Mutations in a nanobody directed at a SpoIIAA-like protein

The nanobody (VHH) covered a largely polar surface of a SpoIIAA-like protein from Planctomycetia, made up of the end of a helix, the edges of two strands and several loops, including the C-terminal tail. All structures and binding outcomes were computed from models of the complex, and none was measured.

Target sequence: MADEIDVTIDEDLVEVHATGKLTRQMYEDHMPRLNEVIDKYGSLRILFFMKDFQGWSADGLWEDIKFESKHGGDISRLAIVGELRWHAGMAEVCNMFTSATVKYFDPGDLEVAREWIAADPK

Starting binder sequence: QVQLVESGGGLVQAEGSLRLSCLVSGDIFSKAAKGWYRQAPGKQREFVARIYVNGILEYADSVRGRFTISKDNSKKTLYLQMGSLQPEDTAVYYCRLKYHGAYWGQGTQVTVSS

Co-folded model of the target and the binder:
């Protein structure tokens, strides 16, 4: 199975669909677009849907994500959609370094996750 | 508590001008992307103008050159100077702030007579 990623952006809302292993190339390909959103809106809301999570690449990608999490207040909400391995992988990252409101969803709850991430603040 | 209150709407003749104001209560004004939208009867709400957090301005093609968006951070107020108004600019104008989602005002009516 090939590693894949698709990123769609609507204002400050980013929806990521990925399969397999998260690679440094995926990070490098998409981070400039996300940085532009942060510059324009001050923060991001991210829905990250993962299928068949197979871990992080061994080339330091995970350490870069941890570093940016420490320096970010840039993610306000994070919907983590996928299998238990994905929840566990992201729980470790989120436990360490997030001020984001984080919510976990089963793979079948994508539409519930979309409603949650899109909800306006009160 | 965040509240957005628009004012400055009214009836104006074609080629006239109006200035809309949006007063924001709360601490998010400086942190939010700020903009104006409008909705004419029977149409969907459409984008008019925006100031991004980084200061970049954006205008809908239909108003570029005629409308100017601006802000005053000390007064927590967003402005829309509308010039060369035409009947097709008739709409309810809404102020919007984007900060972890959207905040909307209740709108102010602008009516441009021919």
């Amino acid at each position: 199975m090939a590693d894949e990623i698709d990123v769609t952006i609507d204002e400050d809302l980013v929806e990521v669909h990925a399969t397999g292993k998260l690679t440094r190339q995926m990070y490098e390909d998409h981070m400039p677009r996300l940085n532009e959103v942060i510059d324009k809106y001050g923060s991001l809301r991210i829905l990250f849907f993962m299928k068949d999570f197979q871990g992080w690449s061994a080339d330091g990608l995970w350490e870069d994500i941890k570093f940016e999490s420490k320096h970010g207040g840039d993610i306000s909400r994070l919907a983590i959609v996928g299998e238990l391995r994905w929840h566990a992988g992201m729980a470790e990252v989120c436990n360490m370094f997030t001020s984001a409101t984080v919510k976990y969803f089963d793979p079948g709850d994508l539409e519930v996750a979309r409603e949650w991430i899109a909800a306006d603040p009160k | 508590q965040v509240q957005l209150v628009e004012s400055g709407g009214g009836l104006v003749q074609a080629e006239g001008s109006l200035r809309l104001s949006c007063l924001v209560s709360g601490d998010i004004f400086s942190k939010a992307a700020k903009g104006w939208y409008r909705q004419a009867p029977g149409k969907q709400r459409e984008f008019v103008a925006r100031i991004y957090v980084n200061g970049i301005l954006e205008y809908a093609d239909s108003v570029r050159g005629r409308f100017t968006i601006s802000k005053d951070n000390s007064k927590k107020t967003l402005y829309l100077q509308m010039g060369s108004l035409q009947p097709e600019d008739t709409a309810v104008y809404y102020c919007r702030l984007k900060y972890h989602g959207a905040y909307w005002g209740q709108g102010t009516q602008v009516t441009v007579s021919s």

Residues were numbered sequentially along each chain, without an antibody numbering scheme. All mutations were in the binder, and each variant was built on and compared with the parent sequence, meaning the best design up to that point.

The first variant combined Y52->L and N54->D in CDR2. Y52 had rested against target helix residues K40 and Y41, while N54 had touched target D39 and K40 and shared a backbone hydrogen bond with D39. Given these mutations, the binder was predicted to bind far worse. No reliable binding position emerged. Loss of the aromatic ring or a negative charge beside target D39 could each have been responsible.

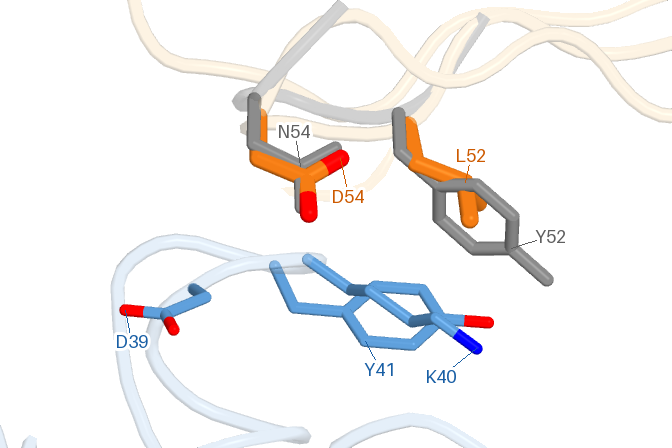
Y52->L and N54->D overlaid on the parent pose near target D39, K40 and Y41, with old side chains gray, new ones orange and target residues blue. Only one of the repeated predictions is pictured each time, with dashes for its possible hydrogen bonds; the text counts only contacts that most of the models share.

H100->N and A102->M altered CDR3. H100 had touched target S76 and hydrogen-bonded through its backbone to R77, and the A102 backbone had bonded to target D120. In simulations of the complex, this variant was predicted to bind more favorably, and it became the parent sequence. Both backbone bonds remained. N100 added hydrogen bonds to target S76 and R77 and packed against both, while M102 lay against D120. A compact amide, able to donate and accept hydrogen bonds, plausibly suited this polar site, although methionine may also have contributed.

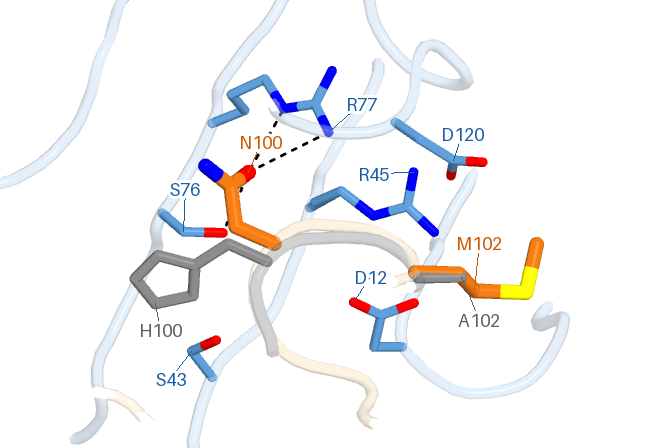
H100->N and A102->M with target S76, R77 and D120.

N54->K and M102->T replaced the residues lying against target D39 and K40 and against target D120, respectively. Judged against the parent sequence, they conferred essentially no change in predicted binding and were not kept. K54 formed a salt bridge with target D39 but lacked the backbone bond, T102 kept only its backbone bond to D120, and binder K98 lost its salt bridge to target D12. Gains and losses may have cancelled.

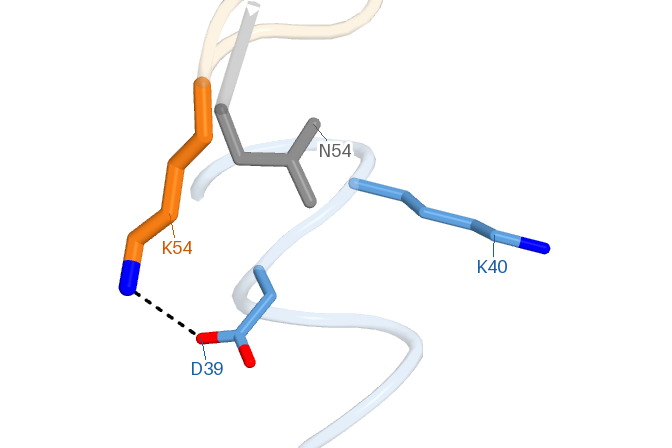
N54->K with target D39 and K40.

Y52->W and Y103->N changed the tyrosines that had contacted target K40 and Y41 and, in the tail, P121. Carrying both, the binder was severely impaired in predicted binding. The complex could not be modelled with confidence. Tryptophan may have been too bulky for the helix contact, or asparagine too small and polar to cover the proline.

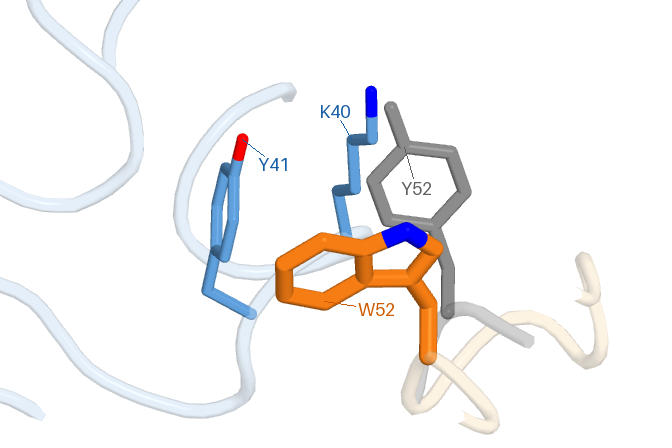
Y52->W with target K40 and Y41.

Y52->F removed the hydroxyl from the ring beside target K40 and Y41, and N100->H restored histidine where asparagine had bonded to target S76 and R77. With this pair, the binder was expected to bind much worse. F52 retained the helix contacts. H100 bonded to target S76 but held R77 only through its backbone, so the lost side-chain interaction was a likely contributor, though a cost from phenylalanine could not be excluded.

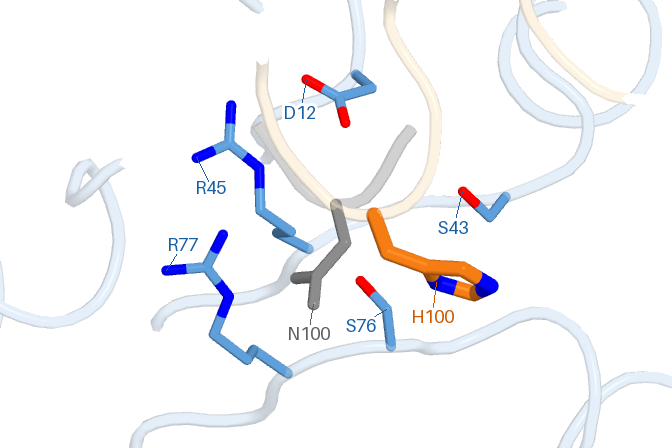
N100->H with target S76, R77 and their neighbors.

The next variant paired Y99->R with N100->H. Y99 had only grazed target Y41, S43 and P121, whereas N100 had engaged target S76 and R77. In simulations, the variant was computed to bind far less favorably than the parent sequence. R99 gained a hydrogen bond to the backbone of target G42, but H100 kept only its contacts with S76. Two poor variants now shared histidine and a weakened link to target R77, which pointed toward position 100.

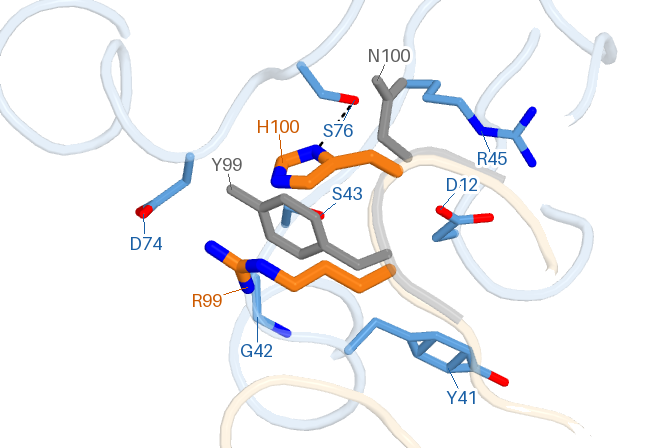
N100->H and Y99->R with target residues including G42, S43 and S76.

N54->D and R96->E introduced acids at a position next to target D39 and at one that had formed a salt bridge with target E11. Relative to the parent sequence, they greatly diminished predicted binding. No dependable arrangement was found. Each mutation would have set a carboxylate near another, making repulsion a reasonable explanation.

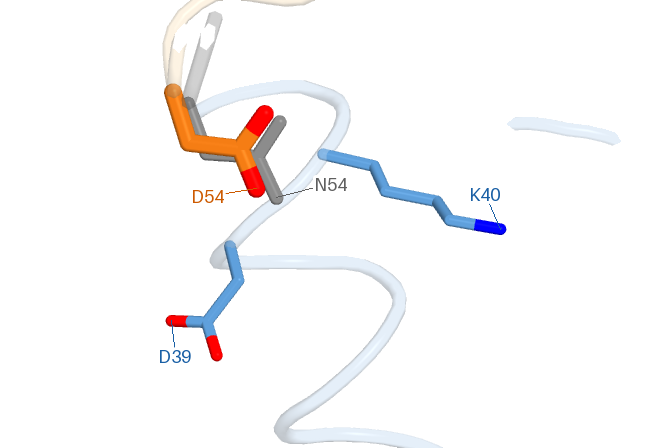
N54->D overlaid on the parent pose near target D39 and K40.

A33->Q in CDR1 and V53->I in CDR2 enlarged two small side chains. A33 had touched target Y41, and V53 had fitted against target K40, Y41 and G42, with a backbone hydrogen bond to K40. So modified, the binder was strongly impaired in modelled binding. Its placement was uncertain, perhaps because the close approach to the helix end left little room for added atoms.

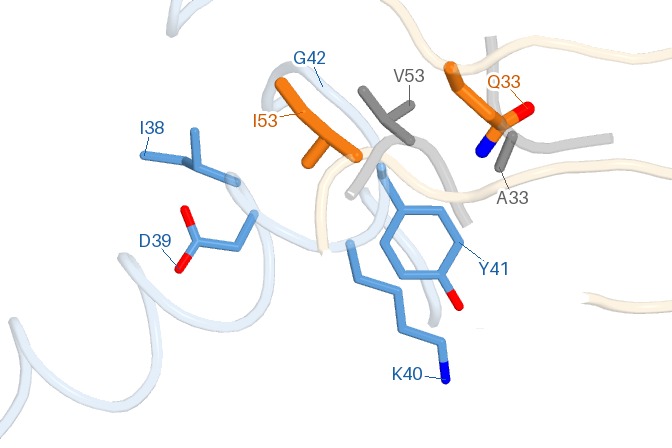
V53->I and A33->Q with target residues I38 through G42.

Y52->I and R96->Y replaced the ring against target K40 and Y41 and the arginine paired with target E11. Given these, the binder was predicted to bind far worse. I52 touched target K40 alone, Y96 made no stable contact, and binder N54 no longer packed against target D39. A new salt bridge from binder E58 to target K40 and contact between binder Y99 and target S43 apparently did not compensate.

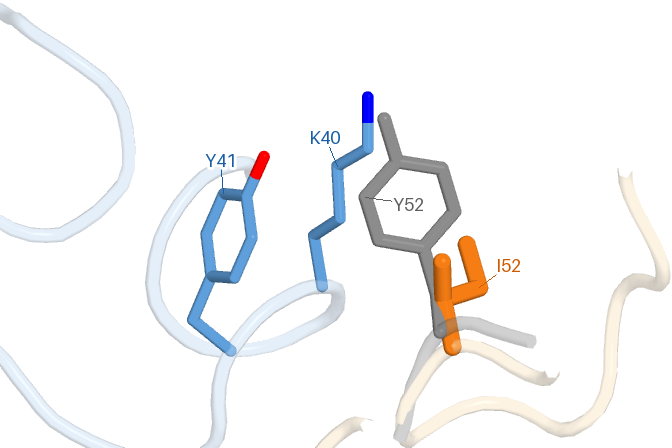
Y52->I with target K40 and Y41.

N100->T and Y103->H altered the CDR3 contacts with target S76 and R77 and with target P121. In the simulated complex, this variant was predicted to bind much less favorably. There was no trustworthy pose to inspect. Threonine might have lacked the reach of the amide, and histidine offered the proline a smaller, more polar ring.

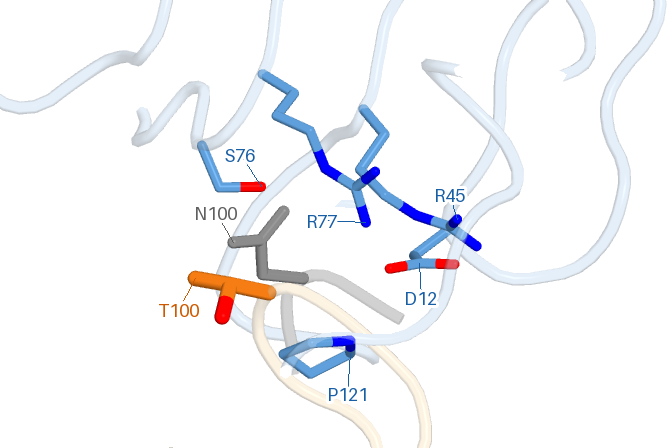
N100->T overlaid on the parent pose near target S76, R77 and P121.

R50->P and Y52->R changed the CDR2 residues that had paired with target E11 and leaned on target K40 and Y41. Judged against the parent sequence, they sharply reduced predicted binding. The models did not establish a binding position. Proline removed a positive charge and could have distorted the binder backbone, while R52 would have faced the like-charged target K40.

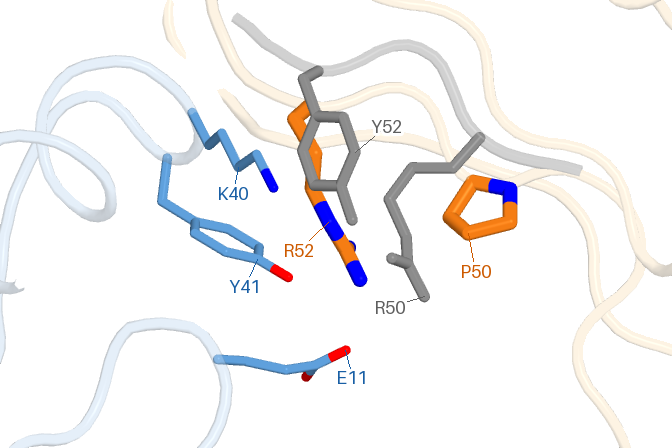
Y52->R and R50->P overlaid on the parent pose near target E11, K40 and Y41.

R96->K and K98->N addressed the target's acidic loop. R96 had formed a salt bridge with target E11. K98 had bridged to target E11 and D12 and touched Y41, but also lay near the positive R45. Carrying these mutations, the binder was about unchanged in predicted binding, and the parent sequence was retained. K96 preserved its salt bridge, N98 hydrogen-bonded to target E11 and still touched Y41, and the binder's N100 backbone gained a bond to target D12. These bonds, with relief of repulsion from target R45, may have offset the lost charge pairs.

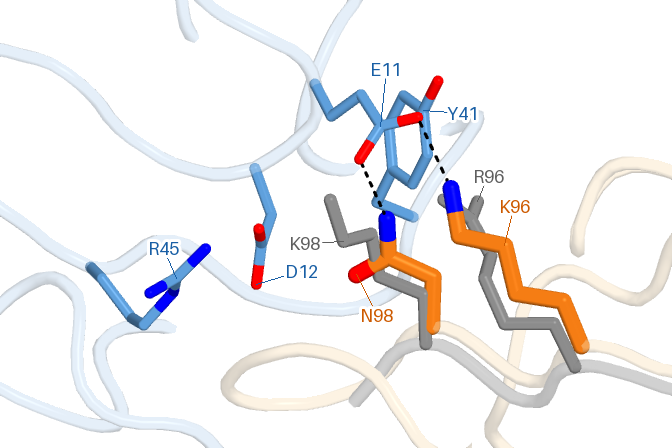
K98->N and R96->K with target E11, D12, Y41 and R45.

R50->F and Y52->L put hydrophobic side chains in place of the partner of target E11 and the ring beside target K40 and Y41. With both, the binder was expected to bind far worse. Modelling gave no convincing complex. Phenylalanine could not pair with glutamate, and leucine may have covered the helix less well.

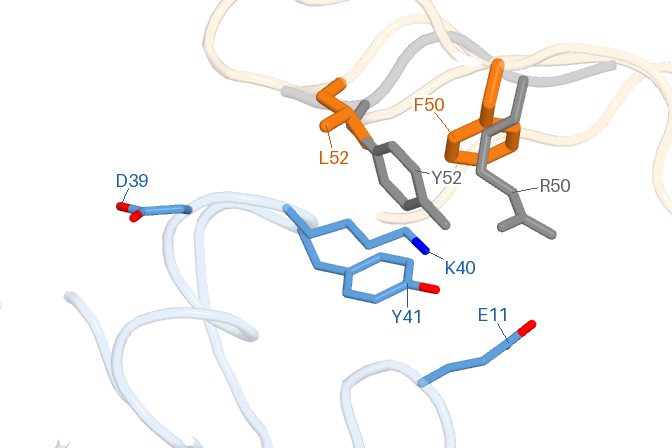
Y52->L and R50->F with target E11, D39, K40 and Y41.

Y52->L was also combined with V53->D, changing adjacent residues that had both lain against target K40 and Y41. In simulations, the variant's predicted binding was far less favorable than that of the parent sequence. Its position remained unresolved. Besides the loss of the ring, an aspartate pressed against the helix end would probably have shed water at a cost.

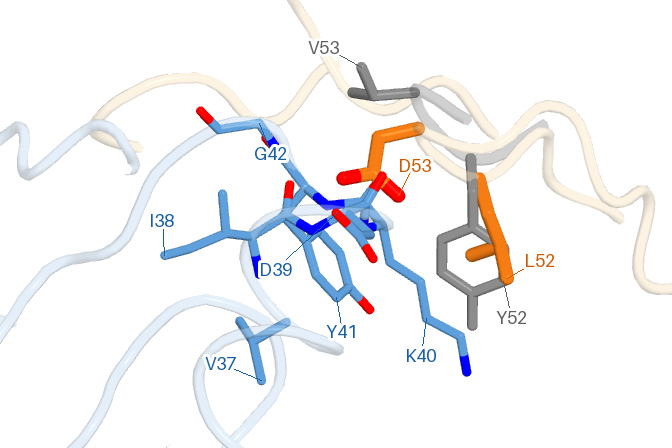
V53->D and Y52->L overlaid on the parent pose near target residues V37 through G42.

Y52->L and N100->Q replaced the ring on target K40 and Y41 and lengthened the amide bonded to target S76 and R77. Compared with the parent sequence, they conferred greatly diminished predicted binding. The binder shifted on the target. L52 still touched both helix residues, and Q100 kept contact with S76 and the backbone bond to R77, but its side-chain hydrogen bonds were absent. The length of the amide therefore seemed to matter, although leucine may have shared the blame.

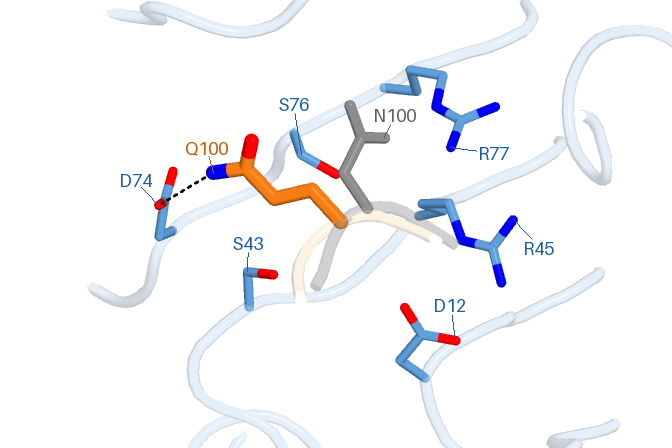
N100->Q with target S76, R77 and their neighbors.

N100->Y and Y103->E changed the residues facing target S76 and R77 and target P121. Carrying them, the binder was heavily impaired in computed binding. No reliable pose resulted. Tyrosine may have crowded the polar site, and glutamate would have been a poor partner for proline.

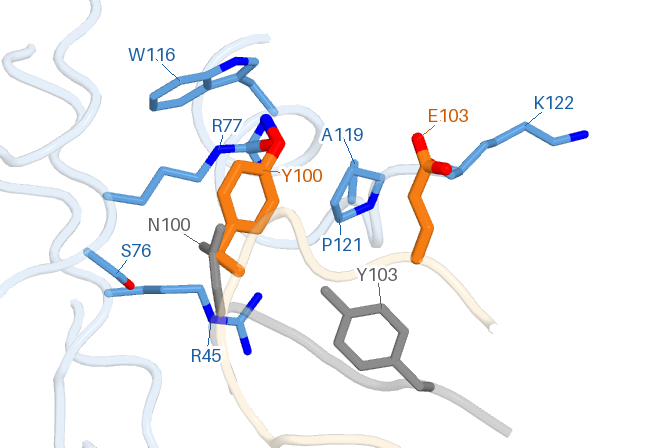
N100->Y and Y103->E with target residues including S76, R77 and P121.

Y99->R and M102->T were then tested together. Y99 had brushed target Y41, S43 and P121, and M102 had packed against and backbone-bonded to target D120. Given this pair, the binder was predicted to bind better, and the variant became the parent sequence. R99 made only glancing contacts, now including target D12 and G42, and T102 kept the backbone bond. Binder N100 gained a backbone bond to target D12 but no longer packed on R77, and binder K98 lost its salt bridge to D12. These contacts did not clearly explain the gain, and neither mutation was tested alone. The result did suggest that histidine had been the liability when R99 was paired with H100.

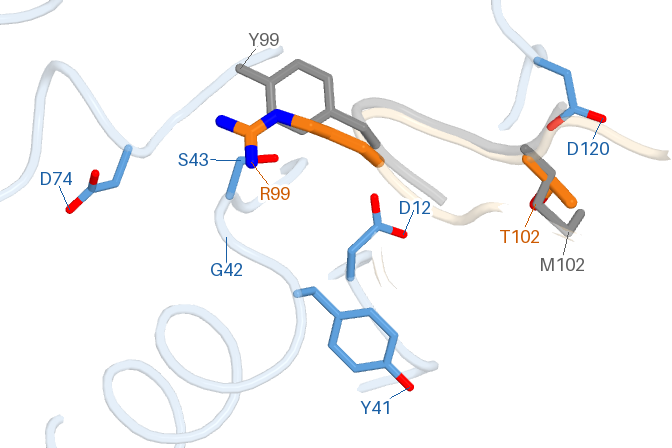
Y99->R and M102->T with target residues including D12, G42, S43 and D120.

Y52->D and N100->G removed the ring against target K40 and Y41 and the side chain of a residue now bonded to target D12, S76 and R77. In simulations, this variant was computed to bind far less favorably than the new parent sequence. It could not be placed with confidence, plausibly because both ends of the interface had been weakened at once.

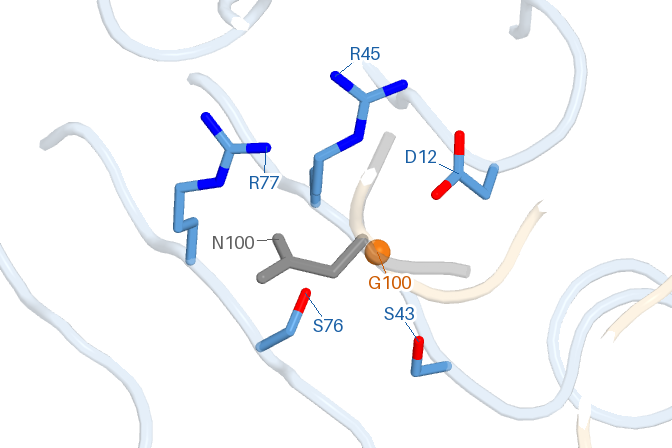
N100->G overlaid on the parent pose near target D12, S76 and R77.

Y52->F was paired with G101->A. Y52 had contacted target K40 and Y41, and the G101 backbone had hydrogen-bonded to target D12. Judged against the parent sequence, the pair conferred diminished predicted binding. F52 kept the helix contacts, whereas A101 lost the bond to D12 and lay against target D120 and P121. Binder K98 traded its salt bridge with target E11 for one with D12 and packed on neither, while binder R99 bonded to the target G42 backbone and N100 touched target P121. The added methyl group may have rearranged CDR3, though the missing tyrosine hydroxyl could also have mattered.

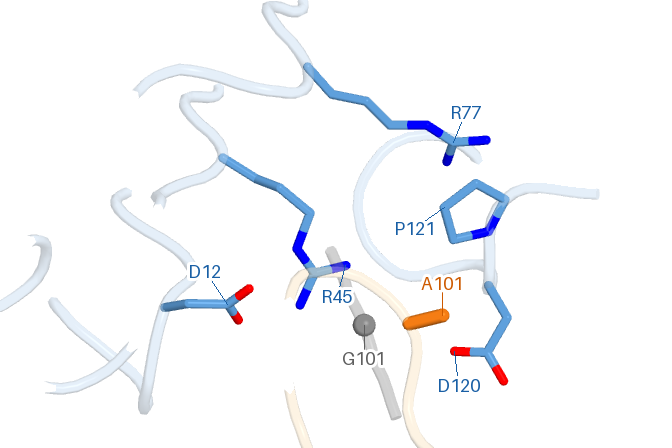
G101->A with target D12, D120, P121 and their neighbors.

The best design overall carried Y99->R, H100->N and A102->T. It was predicted to bind better than the starting nanobody, and its interface was modelled with confidence.

Final binder sequence: QVQLVESGGGLVQAEGSLRLSCLVSGDIFSKAAKGWYRQAPGKQREFVARIYVNGILEYADSVRGRFTISKDNSKKTLYLQMGSLQPEDTAVYYCRLKRNGTYWGQGTQVTVSS

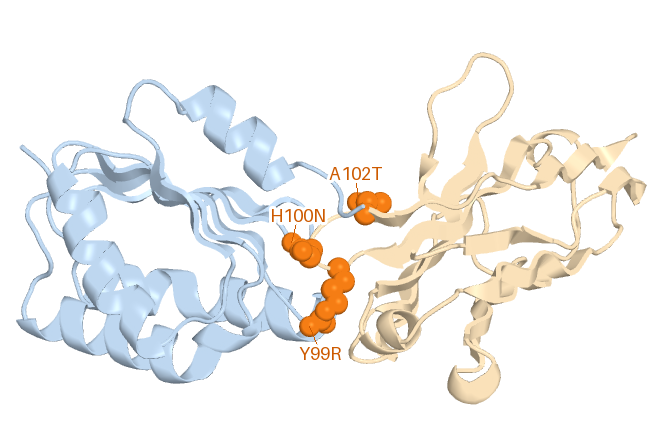
The final complex, with the target pale blue, the binder pale orange and side chains differing from the start shown as orange spheres.

Because mutations came in pairs, the preferences at individual positions remained inferences. At the target's helix end, D39 to Y41, the predictions favored binder Y52 flanked by compact A33 and V53, with asparagine or lysine at 54. Every variant that replaced Y52 fared worse, even those with other aromatics. Target E11 appeared to call for positive partners, namely R50 and arginine or lysine at 96, while position 98 tolerated a neutral amide alongside K96.

In CDR3, the predictions favored asparagine at 100 for hydrogen bonding to target S76 and R77, glycine at 101 beside target D12, and tyrosine at 103 against target P121. Position 102 bonded to target D120 through its backbone and accepted several side chains, with threonine doing best in the company of R99. The predictions disfavored acids near target E11 and D39, added bulk against the helix end, and any tested replacement of Y52 or N100.